Mutating a minibinder against barstar

The starting design is a helical minibinder of 93 residues that rests mainly through its second and third helices on barstar, the inhibitor of the ribonuclease barnase.

Target sequence: MRTIRIDGTKIKDPVSFFDEFARVFGFPAFFGRNMDAWIDCMTNLDEEFNAVCVQPGELVCVALDGAADFKAQCPEMFQAFVECASFVNWRRLEIGEPAILVVSFNV

Starting design: NELASLSEEEAIELIEEAYEEAKERYGEDFELVELTEEVKEEMAERIQSVLKNPENLKEKLRRALAGAAGSEEDADKFGEVLSDKVKEKMAQQ

Modelled complex:
């Protein structure tokens, strides 16, 4: 399992949410900066072309620091993060692929 | 005979052609990220990576360029057009 830390104290709005994930995960320059694009990028973390890459069947743990600050500052983005992270796993399971995300936070 | 690789320049050319064809085919509802030089270079690198093992080419290209379109539907549209162009290029070996 590969653990990737996201500093939630830097997330204050949708722009900073996409900036931090794009920076930490090394999303490509063509990243569209919307939740559909975020879901796509996170769904494919077992592809070799990713800057943050895991082996097939391996998990990525998103360890969210400062989650209480993030949730307090930007509750709608926090909710979207939780829901879309779950949907990434569901989307993979729907086509017979293993889940890929673990999220870890304390609010 | 494996003539399967594309140069960066060839891949960029196919990206540009696929974008123009998708715009013509699907009209003003089709959205893709702006094709700056940096964007085209990164897309080209992903195409080159997919061609190392081109089984299921259409699906692999769609996944490799995931996040570039304004919706999942537009990603599928672009991936289909691009896949067809890559296949045509490969067939000219």
């Amino acid at each position: 399992m590969r653990t990737i830390r996201i500093d939630g104290t830097k997330i204050k709005d949708p722009v900073s949410f996409f900036d931090e994930f794009a920076r930490v995960f090394g999303f490509p320059a063509f990243f569209g900066r919307n939740m559909d694009a975020w879901i796509d990028c996170m769904t494919n973390l077992d592809e070799e072309f990713n800057a943050v890459c895991v082996q097939p069947g391996e998990l990525v743990c998103v360890a969210l620091d400062g989650a209480a600050d993030f949730k307090a500052q930007c509750p709608e983005m926090f909710q979207a993060f939780v829901e879309c992270a779950s949907f990434v796993n569901w989307r993979r399971l729907e086509i017979g692929e293993p889940a890929i995300l673990v999220v870890s936070f304390n609010v | 005979n494996e003539l399967a690789s594309l140069s960066e320049e060839e891949a960029i050319e196919l990206i540009e052609e696929a974008y123009e064809e998708a715009k013509e085919r699907y009209g003003e509802d089709f959205e893709l990220v702006e094709l700056t030089e940096e964007v085209k270079e990164e897309m080209a690198e992903r195409i080159q990576s997919v061609l190392k093992n081109p089984e299921n080419l259409k699906e692999k290209l769609r996944r490799a360029l995931a996040g570039a379109a304004g919706s999942e539907e537009d990603a599928d549209k672009f991936g289909e057009v691009l896949s067809d162009k890559v296949k045509e290029k490969m067939a000219q070996q």

Binder residues V33, V39, E42, M43, R46, L65 and A68 gather around F30 in a barstar loop, while R46 and A64 meet barstar F49. Salt bridges link binder R63 to barstar E47 and E97, and binder E72 to barstar R91. All structures and binding effects here are computed, and only experiments could confirm them. Each mutant is made from the best binder so far, called the reference, and compared with it.

1. Q: What does M90V, in helix 4, do to binding?

A: It is predicted to be tolerated, with binding about unchanged. Neither methionine nor valine keeps a lasting contact with barstar, which probably explains the indifference. The starting design remains the reference.

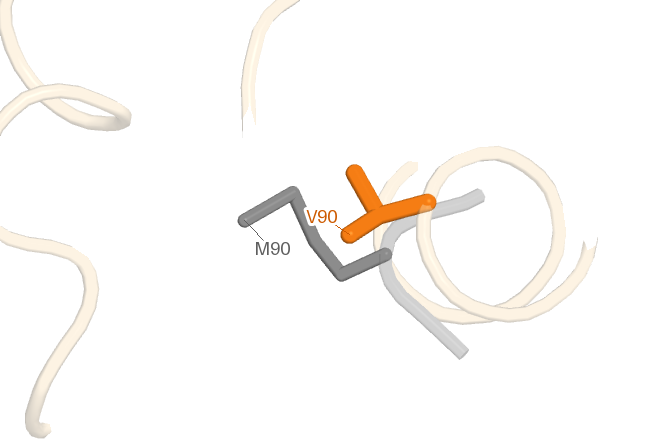
M90V, with no target residue near enough to draw; close-ups show old side chains in gray, new ones in orange and target residues in blue. These views use one predicted model apiece and draw its polar contacts as dashes; only those that persist from model to model count as bonds in the text.

2. Q: How does a mutant with both G67A in helix 3 and E72A in helix 4 fare?

A: It is predicted to bind better and becomes the reference. Binder A67 keeps the backbone hydrogen bond to barstar G32 and adds packing against F30 and F31. Binder A72 gives up the salt bridge to barstar R91 and only grazes D36, while binder V39 loses contact with barstar A29. The added packing and alanine's preference for helices may outweigh these losses, but neither mutation can be credited alone.

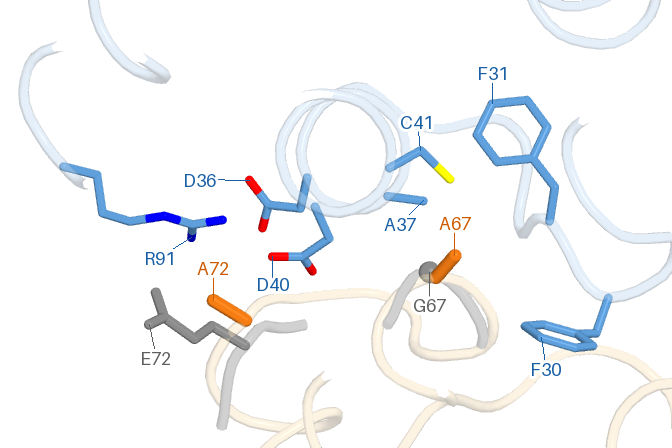
G67A and E72A with barstar F30, F31, D36, A37, D40, C41 and R91.

3. Q: What follows from S49F in helix 2?

A: The mutation is predicted to be advantageous and is carried forward. Serine hardly reaches barstar F49, whereas the new ring lies against both barstar E48 and F49. Covering more of this loop plausibly outweighs the lost contact between binder E42 and barstar P28.

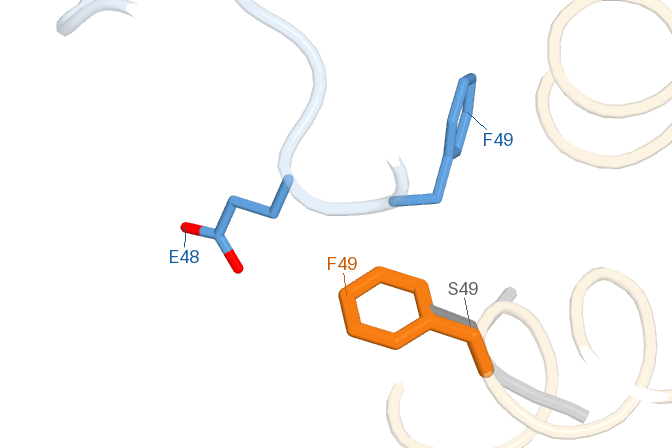
Binder S49F beside barstar E48 and F49.

4. Q: How does A91G, near the end of helix 4, compare with the reference?

A: Predicted binding stays about level, and the mutation is not kept. Neither residue engages barstar steadily, and any flexibility that glycine adds so near the chain's end seems to matter little.

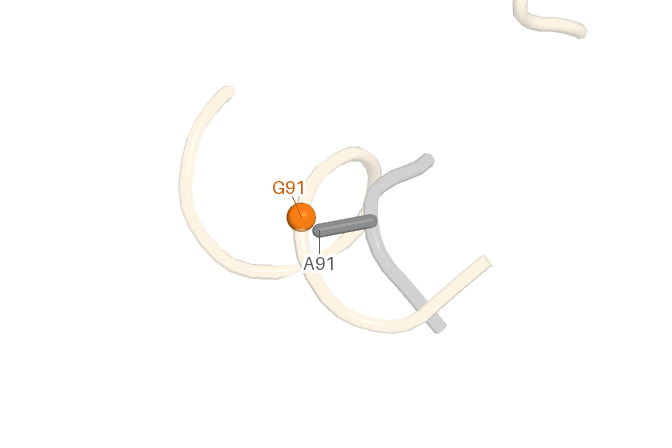
A91G, with no barstar residue close enough to show.

5. Q: What happens when E42R reverses a charge in helix 2?

A: The mutant is predicted to bind far worse. Binder E42 hydrogen-bonds to the backbone of barstar A29 and leans on A29 and F30. The mutant cannot be placed reliably, so its contacts are unknown, but arginine is longer and probably cannot replace glutamate as a hydrogen-bond acceptor.

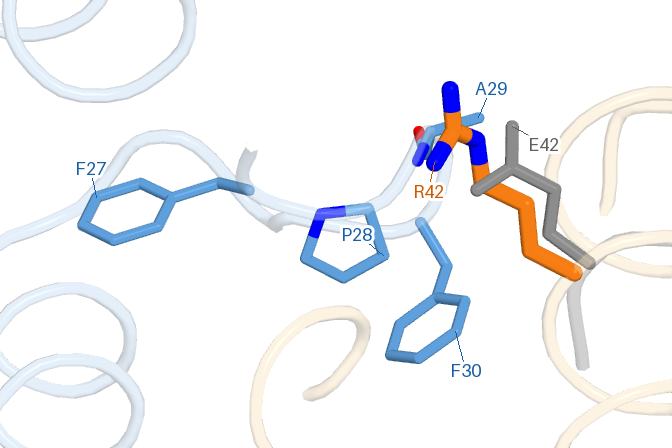
E42R laid onto the reference's pose, with barstar F27, P28, A29 and F30.

6. Q: What is the effect of E42S together with R46D, both in helix 2?

A: The pair is predicted to be severely damaging. In the reference, binder E42 holds the barstar A29 backbone and binder R46 stretches across barstar P28, F30 and F49. The mutant's binding arrangement is uncertain. Both replacements may be too short to reach the loops, and aspartate brings negative charge toward an acidic target, but their effects cannot be separated.

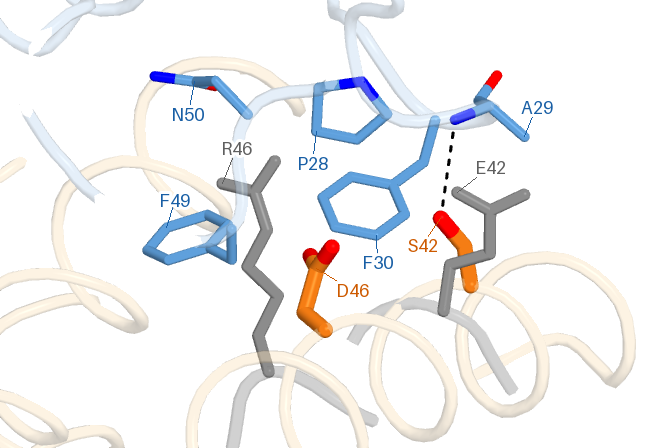
E42S and R46D with barstar P28, A29, F30, F49 and N50.

7. Q: How does the binder respond to L65F in helix 3?

A: Much worse binding is predicted. Both side chains touch barstar F30, and binder V39 even regains barstar A29, so the contacts do not explain the drop. A rigid ring may fit poorly among the neighbouring binder side chains.

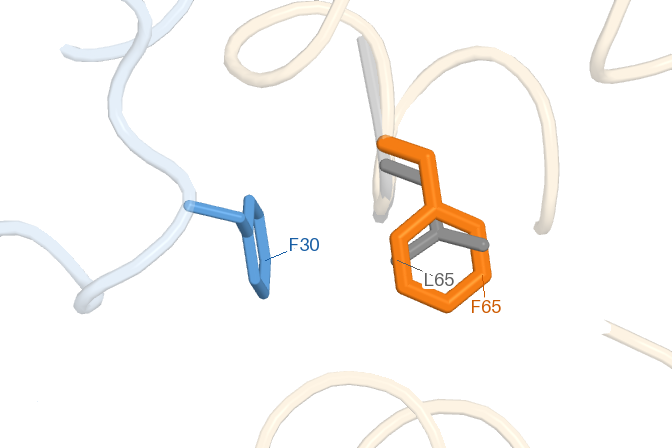
L65F next to barstar F30.

8. Q: What does R63F in helix 3 do?

A: It is predicted to be highly damaging. The arginine forms salt bridges with barstar E47 and E97 and a backbone hydrogen bond to N44, whereas phenylalanine merely rests against N44 and E47. Losing these polar links is the likely cost, and renewed contacts of binder V39 and E42 with barstar A29 and P28 do not appear to repay it.

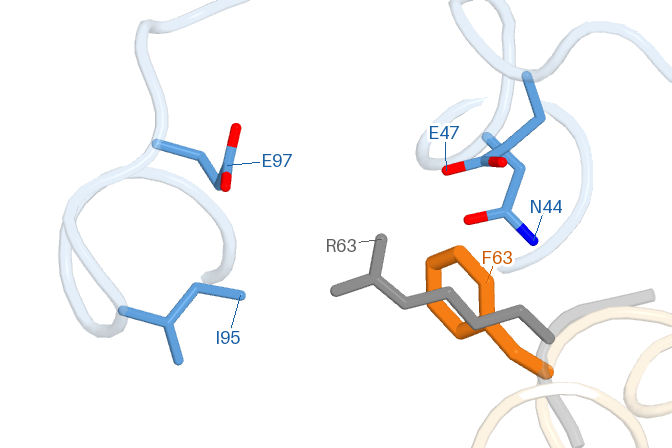
R63F among barstar N44, E47, I95 and E97.

9. Q: What comes of F49E in the binder's helix 2?

A: This mutant is predicted to bind worse. The packing against barstar E48 and F49 disappears, and the new carboxylate sits near that of barstar E48. Lost coverage and charge repulsion probably both contribute, and the reference keeps its phenylalanine.

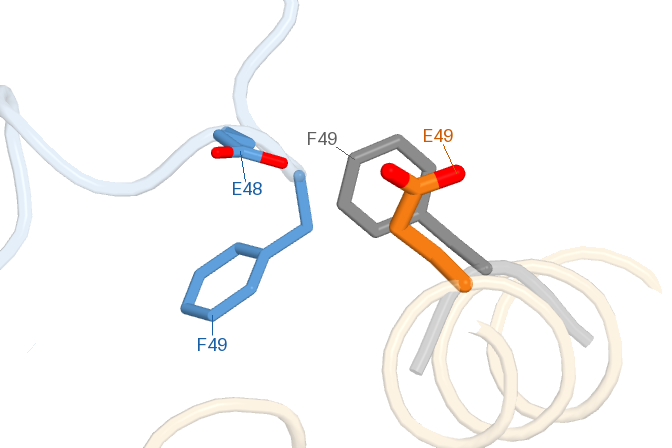
Binder F49E beside barstar E48 and F49.

10. Q: How does A64V in helix 3 fare?

A: It is predicted to bind much worse. Binder A64 sits against barstar F49, and with valine no dependable binding geometry emerges. The branched side chain may crowd this spot, and it also suits a helix less well.

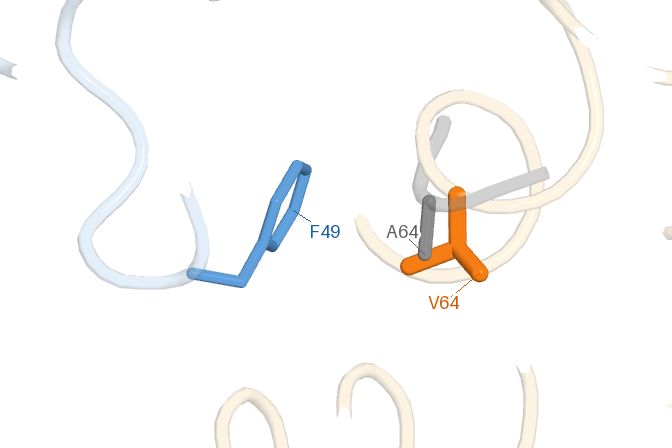
A64V facing barstar F49.

11. Q: What is the result of A67E in helix 3?

A: The prediction is that it is very damaging. Binder A67 nestles against barstar F30 and F31, close enough for its backbone to bond with barstar G32. The mutant's position is unresolved, but glutamate would plausibly bring too much bulk, along with a negative charge near barstar D40.

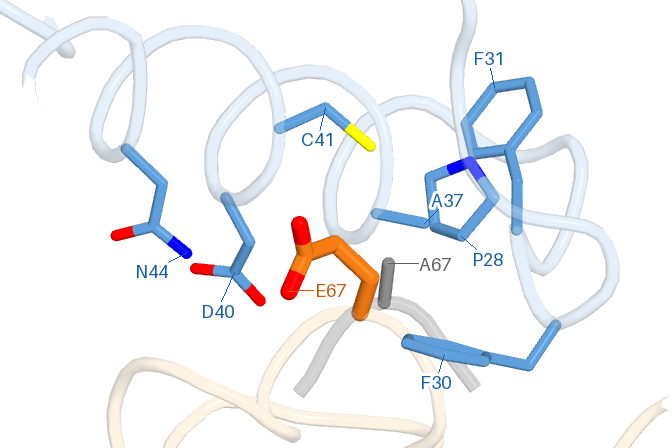
A67E with barstar P28, F30, F31, A37, D40, C41 and N44.

12. Q: How does R46M in helix 2 affect binding?

A: The mutation is predicted to be damaging. Methionine retains arginine's contacts with barstar F30 and F49 but loses P28. Arginine's longer reach may matter, as may its positive charge near an acidic surface.

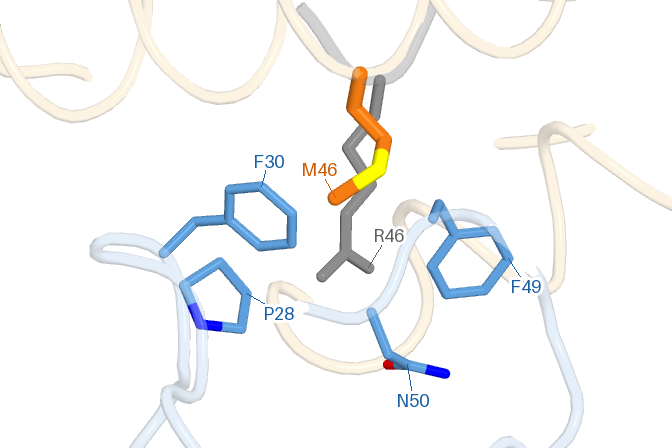
R46M with barstar P28, F30, F49 and N50.

13. Q: What happens with A67V in helix 3?

A: Binding is predicted to be far worse. Alanine fits against barstar F30 and F31, while the valine mutant has no trustworthy placement. Since uncharged valine and charged glutamate both fare badly, size is the likelier shared problem.

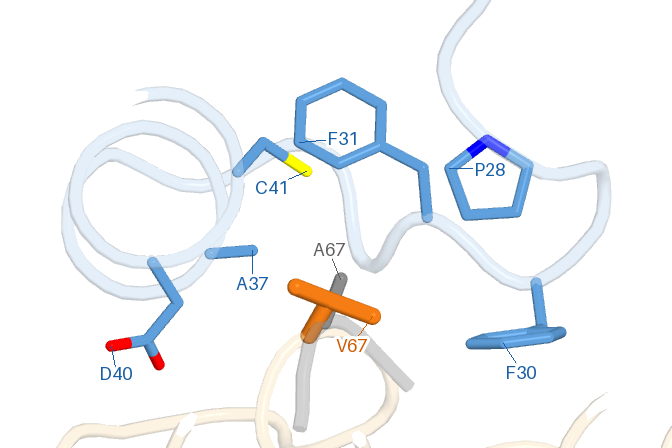
A67V with barstar P28, F30, F31, A37, D40 and C41.

14. Q: How does A64W in helix 3 compare with the reference?

A: It is predicted to be strongly damaging. Tryptophan still touches barstar F49, and binder E42 regains barstar P28, so the contacts offer no clear cause. Taken with A64V, the result suggests little room for anything larger than alanine.

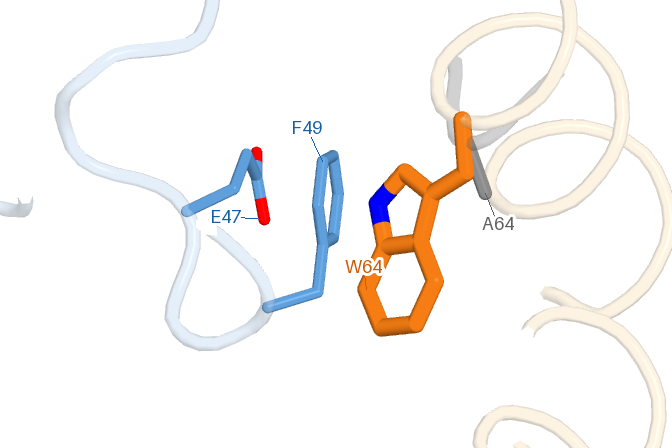
A64W near barstar E47 and F49.

15. Q: What does V33F, in the loop before helix 2, do?

A: The mutant is predicted to bind far worse. Valine touches barstar F30, but phenylalanine makes no lasting target contact, although binder E42 recovers barstar P28. The larger ring apparently cannot occupy valine's place.

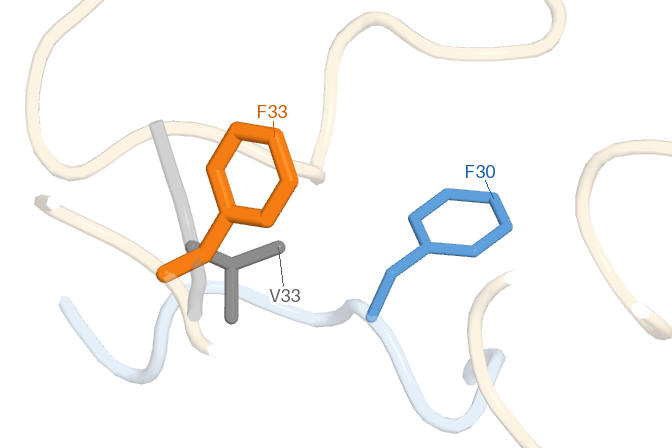
V33F with barstar F30.

16. Q: What is the effect of A66G in helix 3?

A: It is predicted to be highly advantageous, and the mutant becomes the reference. Alanine presses against barstar D40, which glycine only brushes. Binder R62 now forms a salt bridge with that aspartate, and binder R63 adds a hydrogen bond to barstar N44. Binder V39 regains barstar A29, while binder A67 loses barstar F30. Removing the methyl group may make room for the new polar links, outweighing glycine's usual cost in a helix.

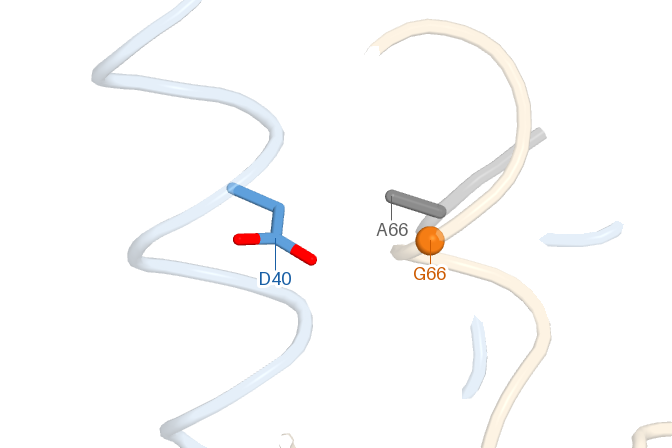
A66G beside barstar D40.

The best design overall carries S49F, A66G, G67A and E72A. It is predicted to bind far better than the starting design, and its interface is modelled with confidence.

Final design: NELASLSEEEAIELIEEAYEEAKERYGEDFELVELTEEVKEEMAERIQFVLKNPENLKEKLRRALGAAAGSAEDADKFGEVLSDKVKEKMAQQ

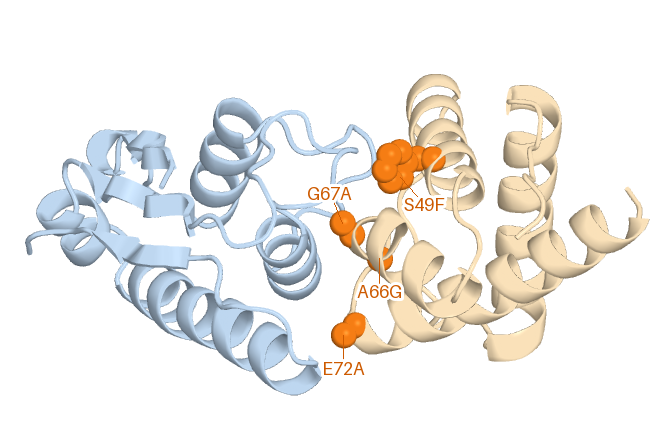
The final complex, with barstar in pale blue, the binder in pale orange and the side chains that differ from the start as orange spheres.

Against barstar, the predictions favor a binder that surrounds the target's F30 with aliphatic side chains, including V33 and L65, and covers the target's E48 and F49 with an aromatic ring at binder position 49. They favor glutamate at binder position 42 to bond with the loop backbone, and arginine at 46 to span the target's P28, F30 and F49. Binder R62 and R63 supply positive partners for barstar D40, E47 and E97. Where helix 3 comes close to the target, small residues are preferred: alanine at 64 and 67, and glycine at 66. The changes predicted to be worth avoiding are extra bulk at binder positions 64 and 67, phenylalanine at 33 or 65, an acid facing barstar E48, and the loss of binder E42, R46 or R63.